A protein surface that mixes oily side chains with polar and charged ones sets a binder a chemical problem: it must cover the oily parts without stranding the polar groups, which give up water when buried. Here the surface belongs to a putative pre-16S rRNA nuclease from a Bacteroidota bacterium, and the partner is a 67-residue minibinder. All structures and binding effects described here are computed, not measured in a laboratory.

Target: MGRVLALDYGKKRVGVAVSDPLQMIAQQLATLSPTEVWYFLDDYFAREEVDLVLIGYPVQTNGKGGSEALRYINPFIEKFLKRYPHIPLRQVDERFTSKIAQRLLIEGGFSRTQRQDKGRIDRLSAAIILQEYLNAKKS

Starting binder: MSRRERILRLIAENPEIFERIIPDDETYLVVIYSVGQFIKASPSSEERRRAARLYRRLHRRLRRRLA

Co-folded model of the target and the binder:
């Protein structure tokens, strides 16, 4: 059994989270640039068994993705599928993940300075995406 | 009992082991979030009460870690 990896893919920054090999707990891993993510994935897939990659996909209230998001997320998906044909990629709803991350930091007692760290938000958002997937799994 | 419910029970019964396996405060938040989602989804009032006690305990521990 391998890990599940989640990407909170943004225009400037990509939050990365990964599960344990038993697929129980999501752990934040890194915040990377869109360019850095390719080097990271090449290296990580060479070292670790990954069963599935999740990518956050913004969905508008009417059920359609925003045009700005499609301009950078869709090319990434296309390139991912060509580069890693044996690793499944699944799009997941992430419309409110950043707000959930901010709320959790406030409720957890994180300082204002800690909550203003955009990299922290991105990593935590990726971990939330991943943990929701893991929580929905049965057995 | 689901696998997830079994894990939450083990965490509640062994909080010191839980802290050893959670590597950072952000990951700790993700676990607290998961417990919160379990509370919202559970049909059993007894399970909700147990999970609510766990949720408050984990929050208290996190705040002490950050203090």
């Amino acid at each position: 059994m391998g890990r599940v990896l989640a990407l909170d893919y943004g225009k400037k920054r990509v939050g990365v989270a990964v599960s344990d090999p038993l697929q129980m707990i999501a752990q934040q891993l890194a915040t990377l640039s869109p360019t850095e993510v390719w080097y990271f994935l090449d290296d990580y897939f060479a070292r670790e068994e990954v069963d599935l990659v999740l990518i956050g996909y913004p969905v508008q209230t009417n059920g359609k993705g925003g045009s700005e998001a499609l301009r950078y997320i869709n090319p990434f998906i296309e390139k991912f599928l060509k580069r890693y044909p044996h690793i499944p990629l699944r799009q997941v709803d992430e419309r409110f993940t950043s707000k959930i991350a901010q709320r959790l930091l406030i409720e957890g007692g994180f300082s204002r300075t800690q909550r203003q760290d955009k990299g922290r938000i991105d990593r935590l958002s990726a971990a939330i995406i991943l943990q929701e997937y893991l929580n929905a799994k049965k057995s | 009992m689901s696998r997830r419910e079994r894990i939450l029970r083990l965490i509640a019964e062994n909080p010191e082991i839980f802290e050893r396996i959670i590597p950072d405060d952000e990951t700790y938040l993700v676990v607290i979030y998961s417990v919160g989602q379990f509370i919202k989804a559970s049909p059993s009032s007894e399970e909700r009460r147990r999970a609510a006690r766990l949720y408050r305990r984990l929050h208290r521990r996190l705040r002490r870690r950050l203090a």

Could Arg3Asn and Thr27Asp give the binder a tighter predicted hold? Prediction: no, the hold stays similar. These edits, in the binder's first and third helices, make it more negative. Neither version can be placed reliably on the target, and the start remains the working design.

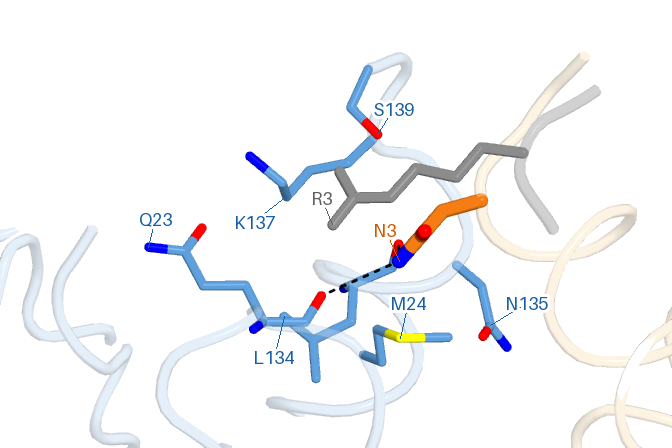
Arg3Asn near target Met24, Leu134 and Asn135, with the old binder overlaid on the new pose, the old side chain gray, the new one orange and target residues blue. These views use one predicted model apiece and draw its polar contacts as dashes; some don't hold up in repeat predictions, and the text doesn't count them.

In what direction would Asp24Tyr and His59Asp move modelled binding? Prediction: downward. A binder loop trades an acid for an aromatic ring, and the fourth helix gains an acid. With no dependable pose, contacts cannot explain the decline.

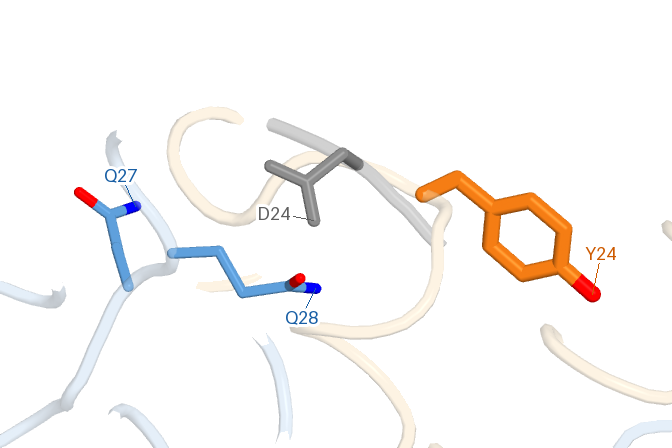
Asp24Tyr with target Gln27 and Gln28.

Following Asp25Phe and Glu26Trp, how does the binder compare with the working design? Prediction: it binds worse. Two acids at the start of its third helix become bulky aromatics, but the extra oily surface yields no settled placement.

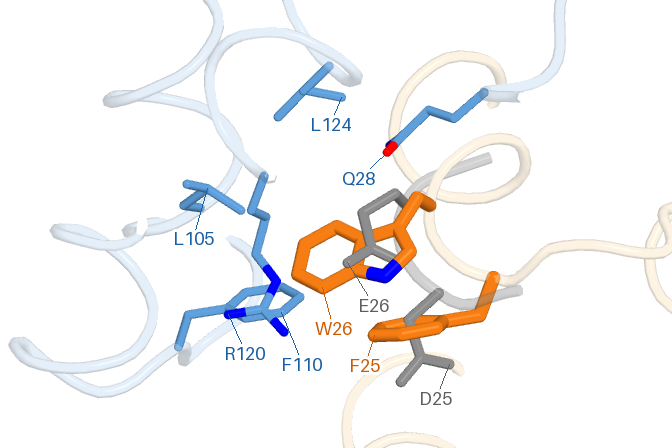
Asp25Phe and Glu26Trp with target Gln28, Phe110 and Arg120.

What verdict do Asp24Glu and Tyr33Met earn? Prediction: unfavourable, binding goes down. The binder's loop acid lengthens and its third helix loses a ring. The pose is still uncertain, leaving the cause open.

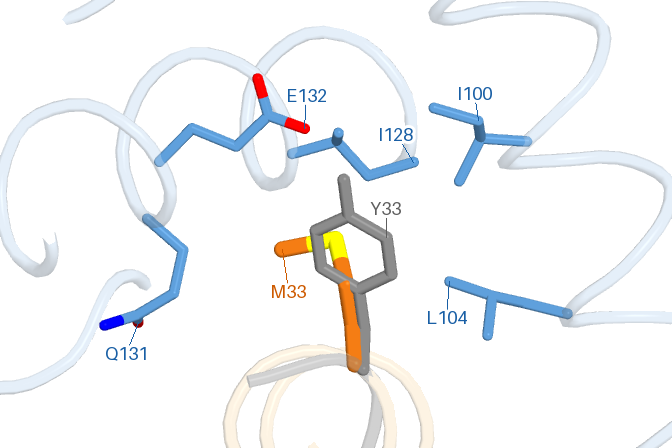
Tyr33Met with target Ile100, Leu104 and Glu132.

Do Arg3Asn, Ile21Leu and Glu26Gly weaken or strengthen the modelled grip? Prediction: they strengthen it greatly, and this becomes the working design. A well-defined pose appears. Binder Asn3 hydrogen bonds to the target's Met24 backbone and Asn135, and rests against its Met24 and Leu134. Leu21, in the binder's second helix, meets target Asp20 and Ile25 and makes a backbone hydrogen bond to target Gln27.

Binder Gly26 only grazes target Gln28 and Leu124, so shedding an acid near that leucine may be part of the benefit. No edit can take sole credit, and Arg3Asn brought no gain when paired with Thr27Asp.

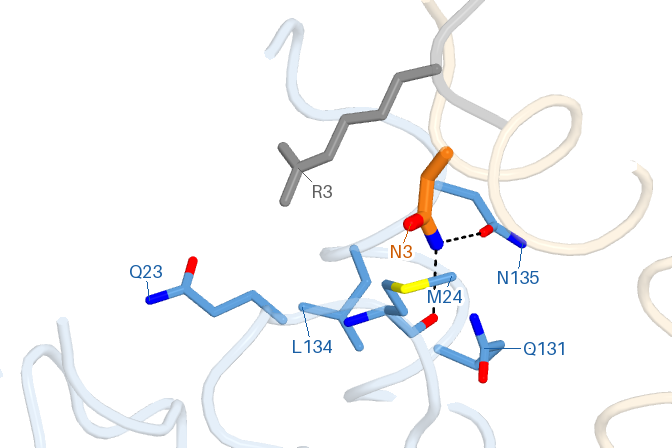
Arg3Asn with target Met24, Leu134 and Asn135, the old binder overlaid on the new pose.

Would ordering Asp24Glu and Tyr33Met on this new background give a better binder? Prediction: no, a far worse one. In the working design, binder Asp24 hydrogen bonds to target Gln28, and binder Tyr33 lies against target Ile100 and Leu104. The variant has no reliable pose, perhaps because the longer acid or the flexible methionine fits poorly.

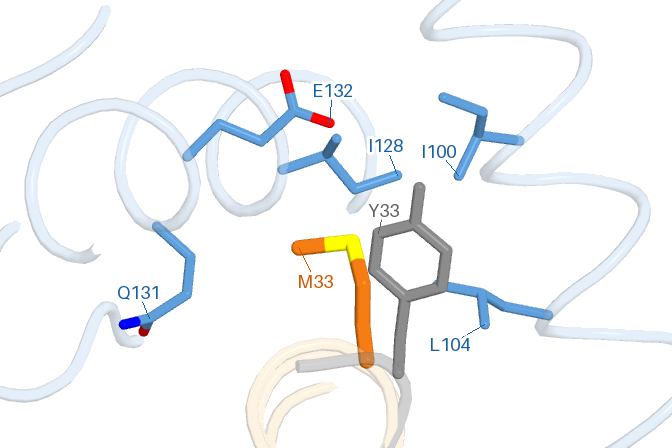
Tyr33Met with target Ile100, Leu104 and Ile128.

Could Gly26Ser and Tyr33His tighten the predicted hold? Prediction: no, it is much looser. The binder again lacks a clear placement. Histidine is smaller and more polar than tyrosine and may cover target Ile100 and Leu104 less well, though the serine could also contribute.

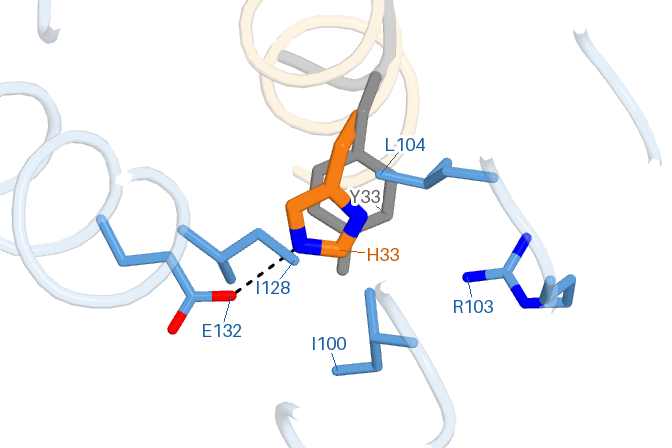
Tyr33His with target Ile100, Leu104 and Glu132.

Which way would Gly26Leu and Val30Ile move modelled binding? Prediction: upward, and both edits are carried forward. Where glycine offered almost nothing, binder Leu26 reaches the target's Gln28, Phe110 and Arg120. Binder Ile30 keeps valine's contacts with target Ala127 and Gln131 and adds Leu124 and Ile128. Both plausibly fill space along an oily surface.

Binder Tyr33 now also hydrogen bonds to target Glu132, while binder Leu21 loses its hold on target Ile25 and Gln27.

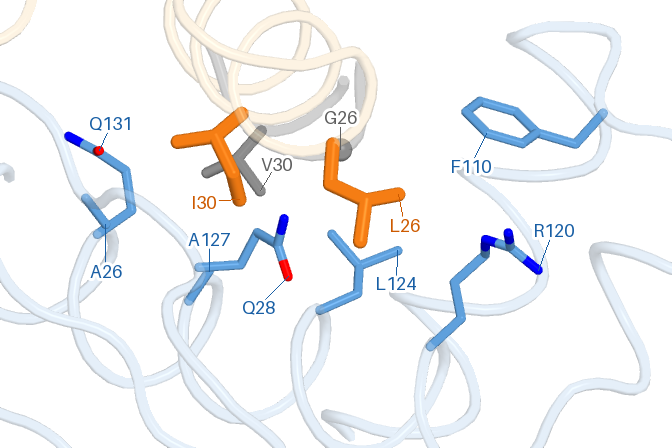
Gly26Leu and Val30Ile with target Phe110, Arg120, Leu124 and Ala127.

After Ile22Leu, Thr27Asp and Tyr33Arg, how does the binder compare with the working design? Prediction: it binds far worse. The pose becomes uncertain. Binder Ile22, in a loop, had no consistent contact, and binder Thr27 only brushed target residues 25 to 28. Replacing the binder's well-packed Tyr33 is a likely cost, as is putting a charge beside the target's strand.

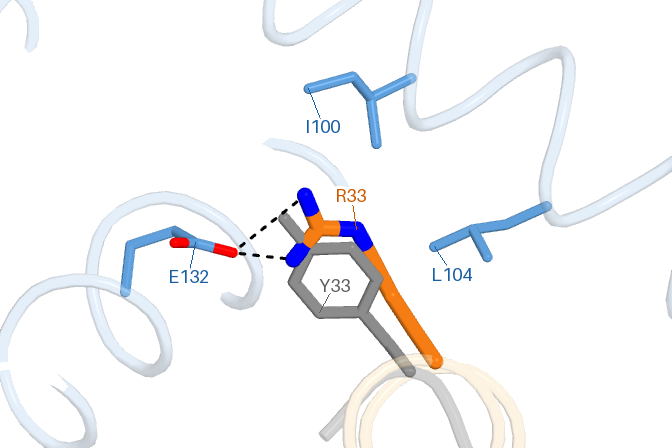
Tyr33Arg with target Ile100, Leu104 and Glu132.

What is the verdict on Arg4Val and Asp25Pro? Prediction: favourable, binding goes up, making this the working design. Binder Val4 has less contact with target Asn135 than arginine did. Binder Pro25 sits against target Phe110, as aspartate did, and binder Leu21 regains its backbone bond to target Gln27. The contacts explain little, but proline suits a helix's first turn and may be a better neighbour for an aromatic ring than an acid is.

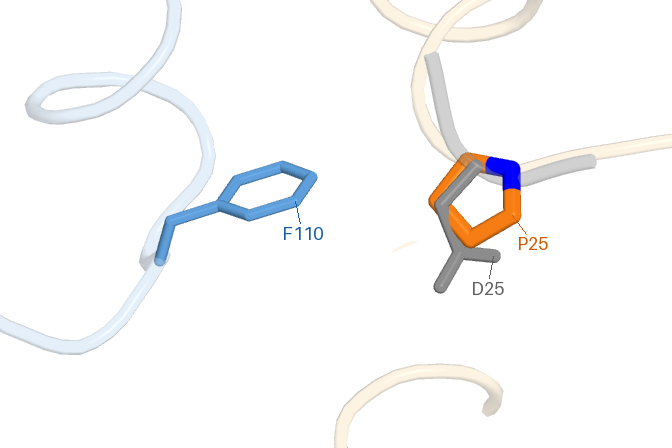
Asp25Pro with target Phe110.

Do Leu29Ala and Tyr33Arg weaken or strengthen the computed grip? Prediction: they weaken it greatly. Binder Leu29 nestled among the target's Leu104, Leu105, Phe110 and Leu124, whereas alanine reaches only Leu104. Binder Arg33 still touches target Ile100 and Leu104 and forms a salt bridge with Glu132. That charge pair apparently cannot repay the combined loss of leucine and ring.

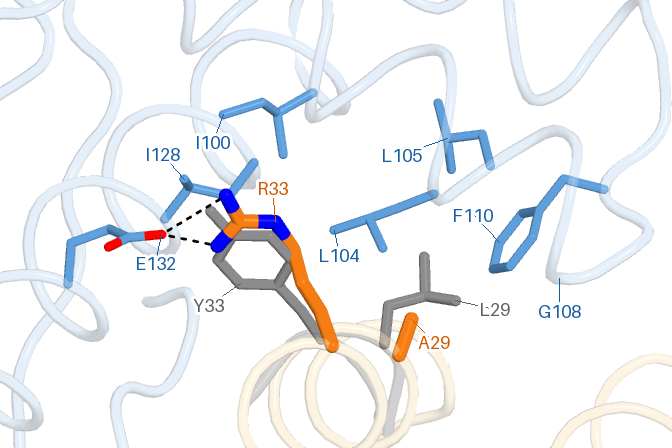
Leu29Ala and Tyr33Arg with target Leu104, Leu105, Phe110 and Glu132.

Would a variant with Thr27Asp and Leu29Ala be a better binder? Prediction: no, a much worse one. Even with its Tyr33 intact, the binder finds no dependable position. This again suggests that its Leu29 matters, though the new acid shares the suspicion.

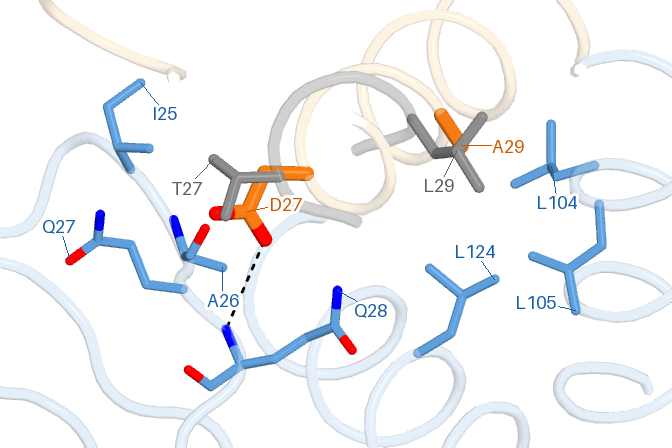
Thr27Asp and Leu29Ala with target Gln27, Leu104, Leu105 and Leu124.

Could Ile7Ala, Arg20Tyr and Leu26Ala give a tighter modelled hold? Prediction: no, a far looser one. Binder Ala26 keeps target Gln28 but loses Phe110 and Arg120. Binder Ala7 still meets target Met24 and Ile25 with less bulk, and binder Tyr20 gives up arginine's faint touch on target Gln27. Binder Asn3 also loses its hydrogen bonds to target Met24 and Asn135, finding the Leu22 backbone instead. Thinner packing at two sites is a plausible cause.

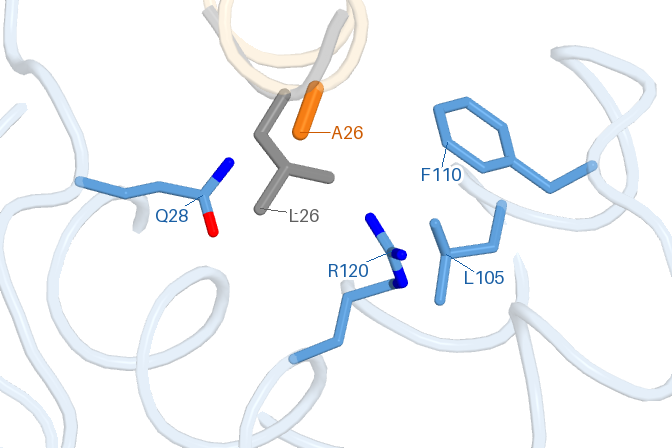
Leu26Ala with target Gln28, Phe110 and Arg120.

In what direction would Asp24Asn and Tyr33Lys shift computed binding? Prediction: sharply downward. No trustworthy pose remains. Binder Asp24 was only skimming target Gln28, so the lost ring seems the likelier cause, even though lysine could in principle pair with target Glu132.

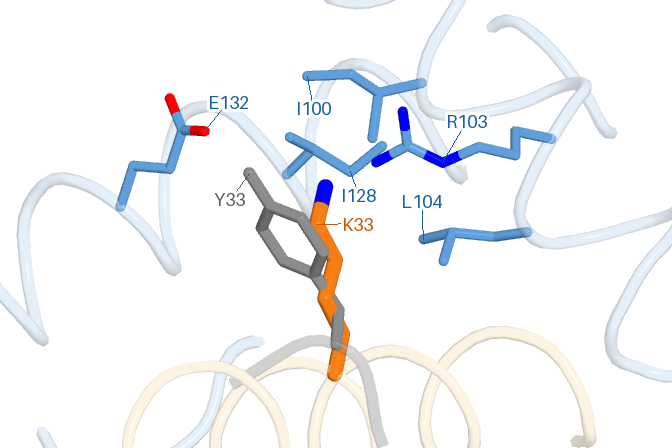
Tyr33Lys with target Ile100, Leu104 and Glu132, the variant overlaid on the earlier design's pose.

With Asn3Arg, Ile30Val and His59Phe, how does the binder compare with the working design? Prediction: it binds worse. Binder Arg3 abandons asparagine's hydrogen bonds and rests on target Ser139, while binder Val30 falls short of target Leu124 and Ile128. Binder Phe59 lies against target Glu107 and Gly108, where histidine made only a glancing contact with Glu107, but this seemingly fails to offset the losses.

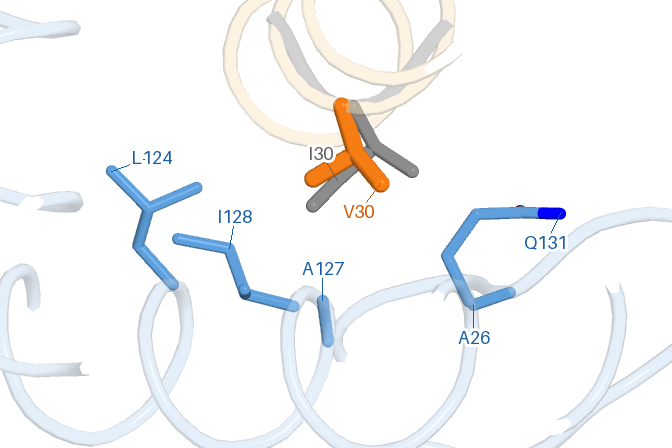
Ile30Val with target Leu124, Ala127, Ile128 and Gln131.

What verdict do Arg20Leu, Leu21Phe and Thr27Val receive? Prediction: strongly unfavourable, binding goes down. Binder Val27 presses on target Gln27 more than threonine did, but binder Leu20 and Phe21 make no steady contact. The backbone bond from binder position 21 disappears, as does packing by binder Leu10 on target Met24 and binder Pro23 on target Gln27. The larger ring may displace this stretch.

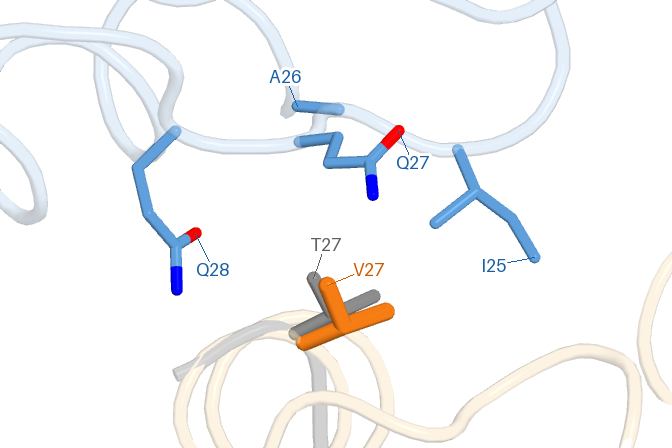
Thr27Val with target Ile25, Ala26, Gln27 and Gln28.

The best design overall is the variant that introduced Arg4Val and Asp25Pro. It also carries Arg3Asn, Ile21Leu, Glu26Leu and Val30Ile, has a confidently modelled interface, and is predicted to bind far better than the start.

Final binder: MSNVERILRLIAENPEIFERLIPDPLTYLIVIYSVGQFIKASPSSEERRRAARLYRRLHRRLRRRLA

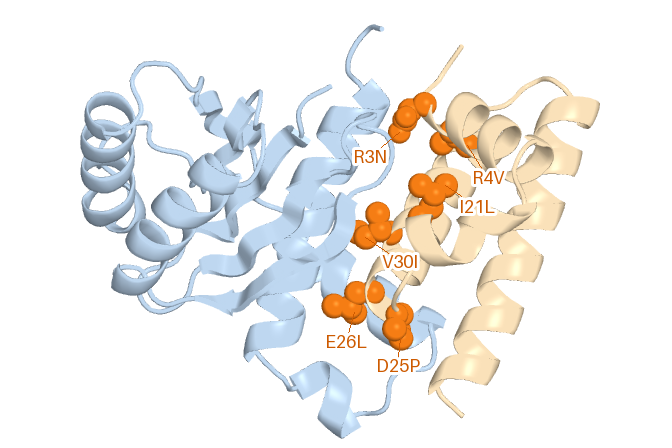
The final complex, with the target pale blue, the binder pale orange and side chains that differ from the start as orange spheres.

The predictions favor an oily face on the binder's third helix. Binder Leu26, Leu29 and Ile30 together cover the target's Leu104, Leu105, Phe110, Leu124 and Ile128, with binder Pro25 beside that phenylalanine. At binder position 33 they favor tyrosine, whose ring covers target Ile100 and Leu104 while its hydroxyl can bond to Glu132.

A second patch centres on target Met24, which the binder surrounds with Asn3, Arg6, Ile7 and Leu10. The modelled hydrogen bonds here call for compact polar groups at binder Asn3 and Ser34, both reaching target Asn135, and nearby for a binder Leu21 backbone that can reach target Gln27.

The predictions argue against shrinking the binder's side chains at 26, 29 or 30, replacing its Tyr33, placing an acid at 27 or putting a ring at 21. Since edits always came in groups, these preferences are inferred from combinations, and the recurring ones deserve the most weight.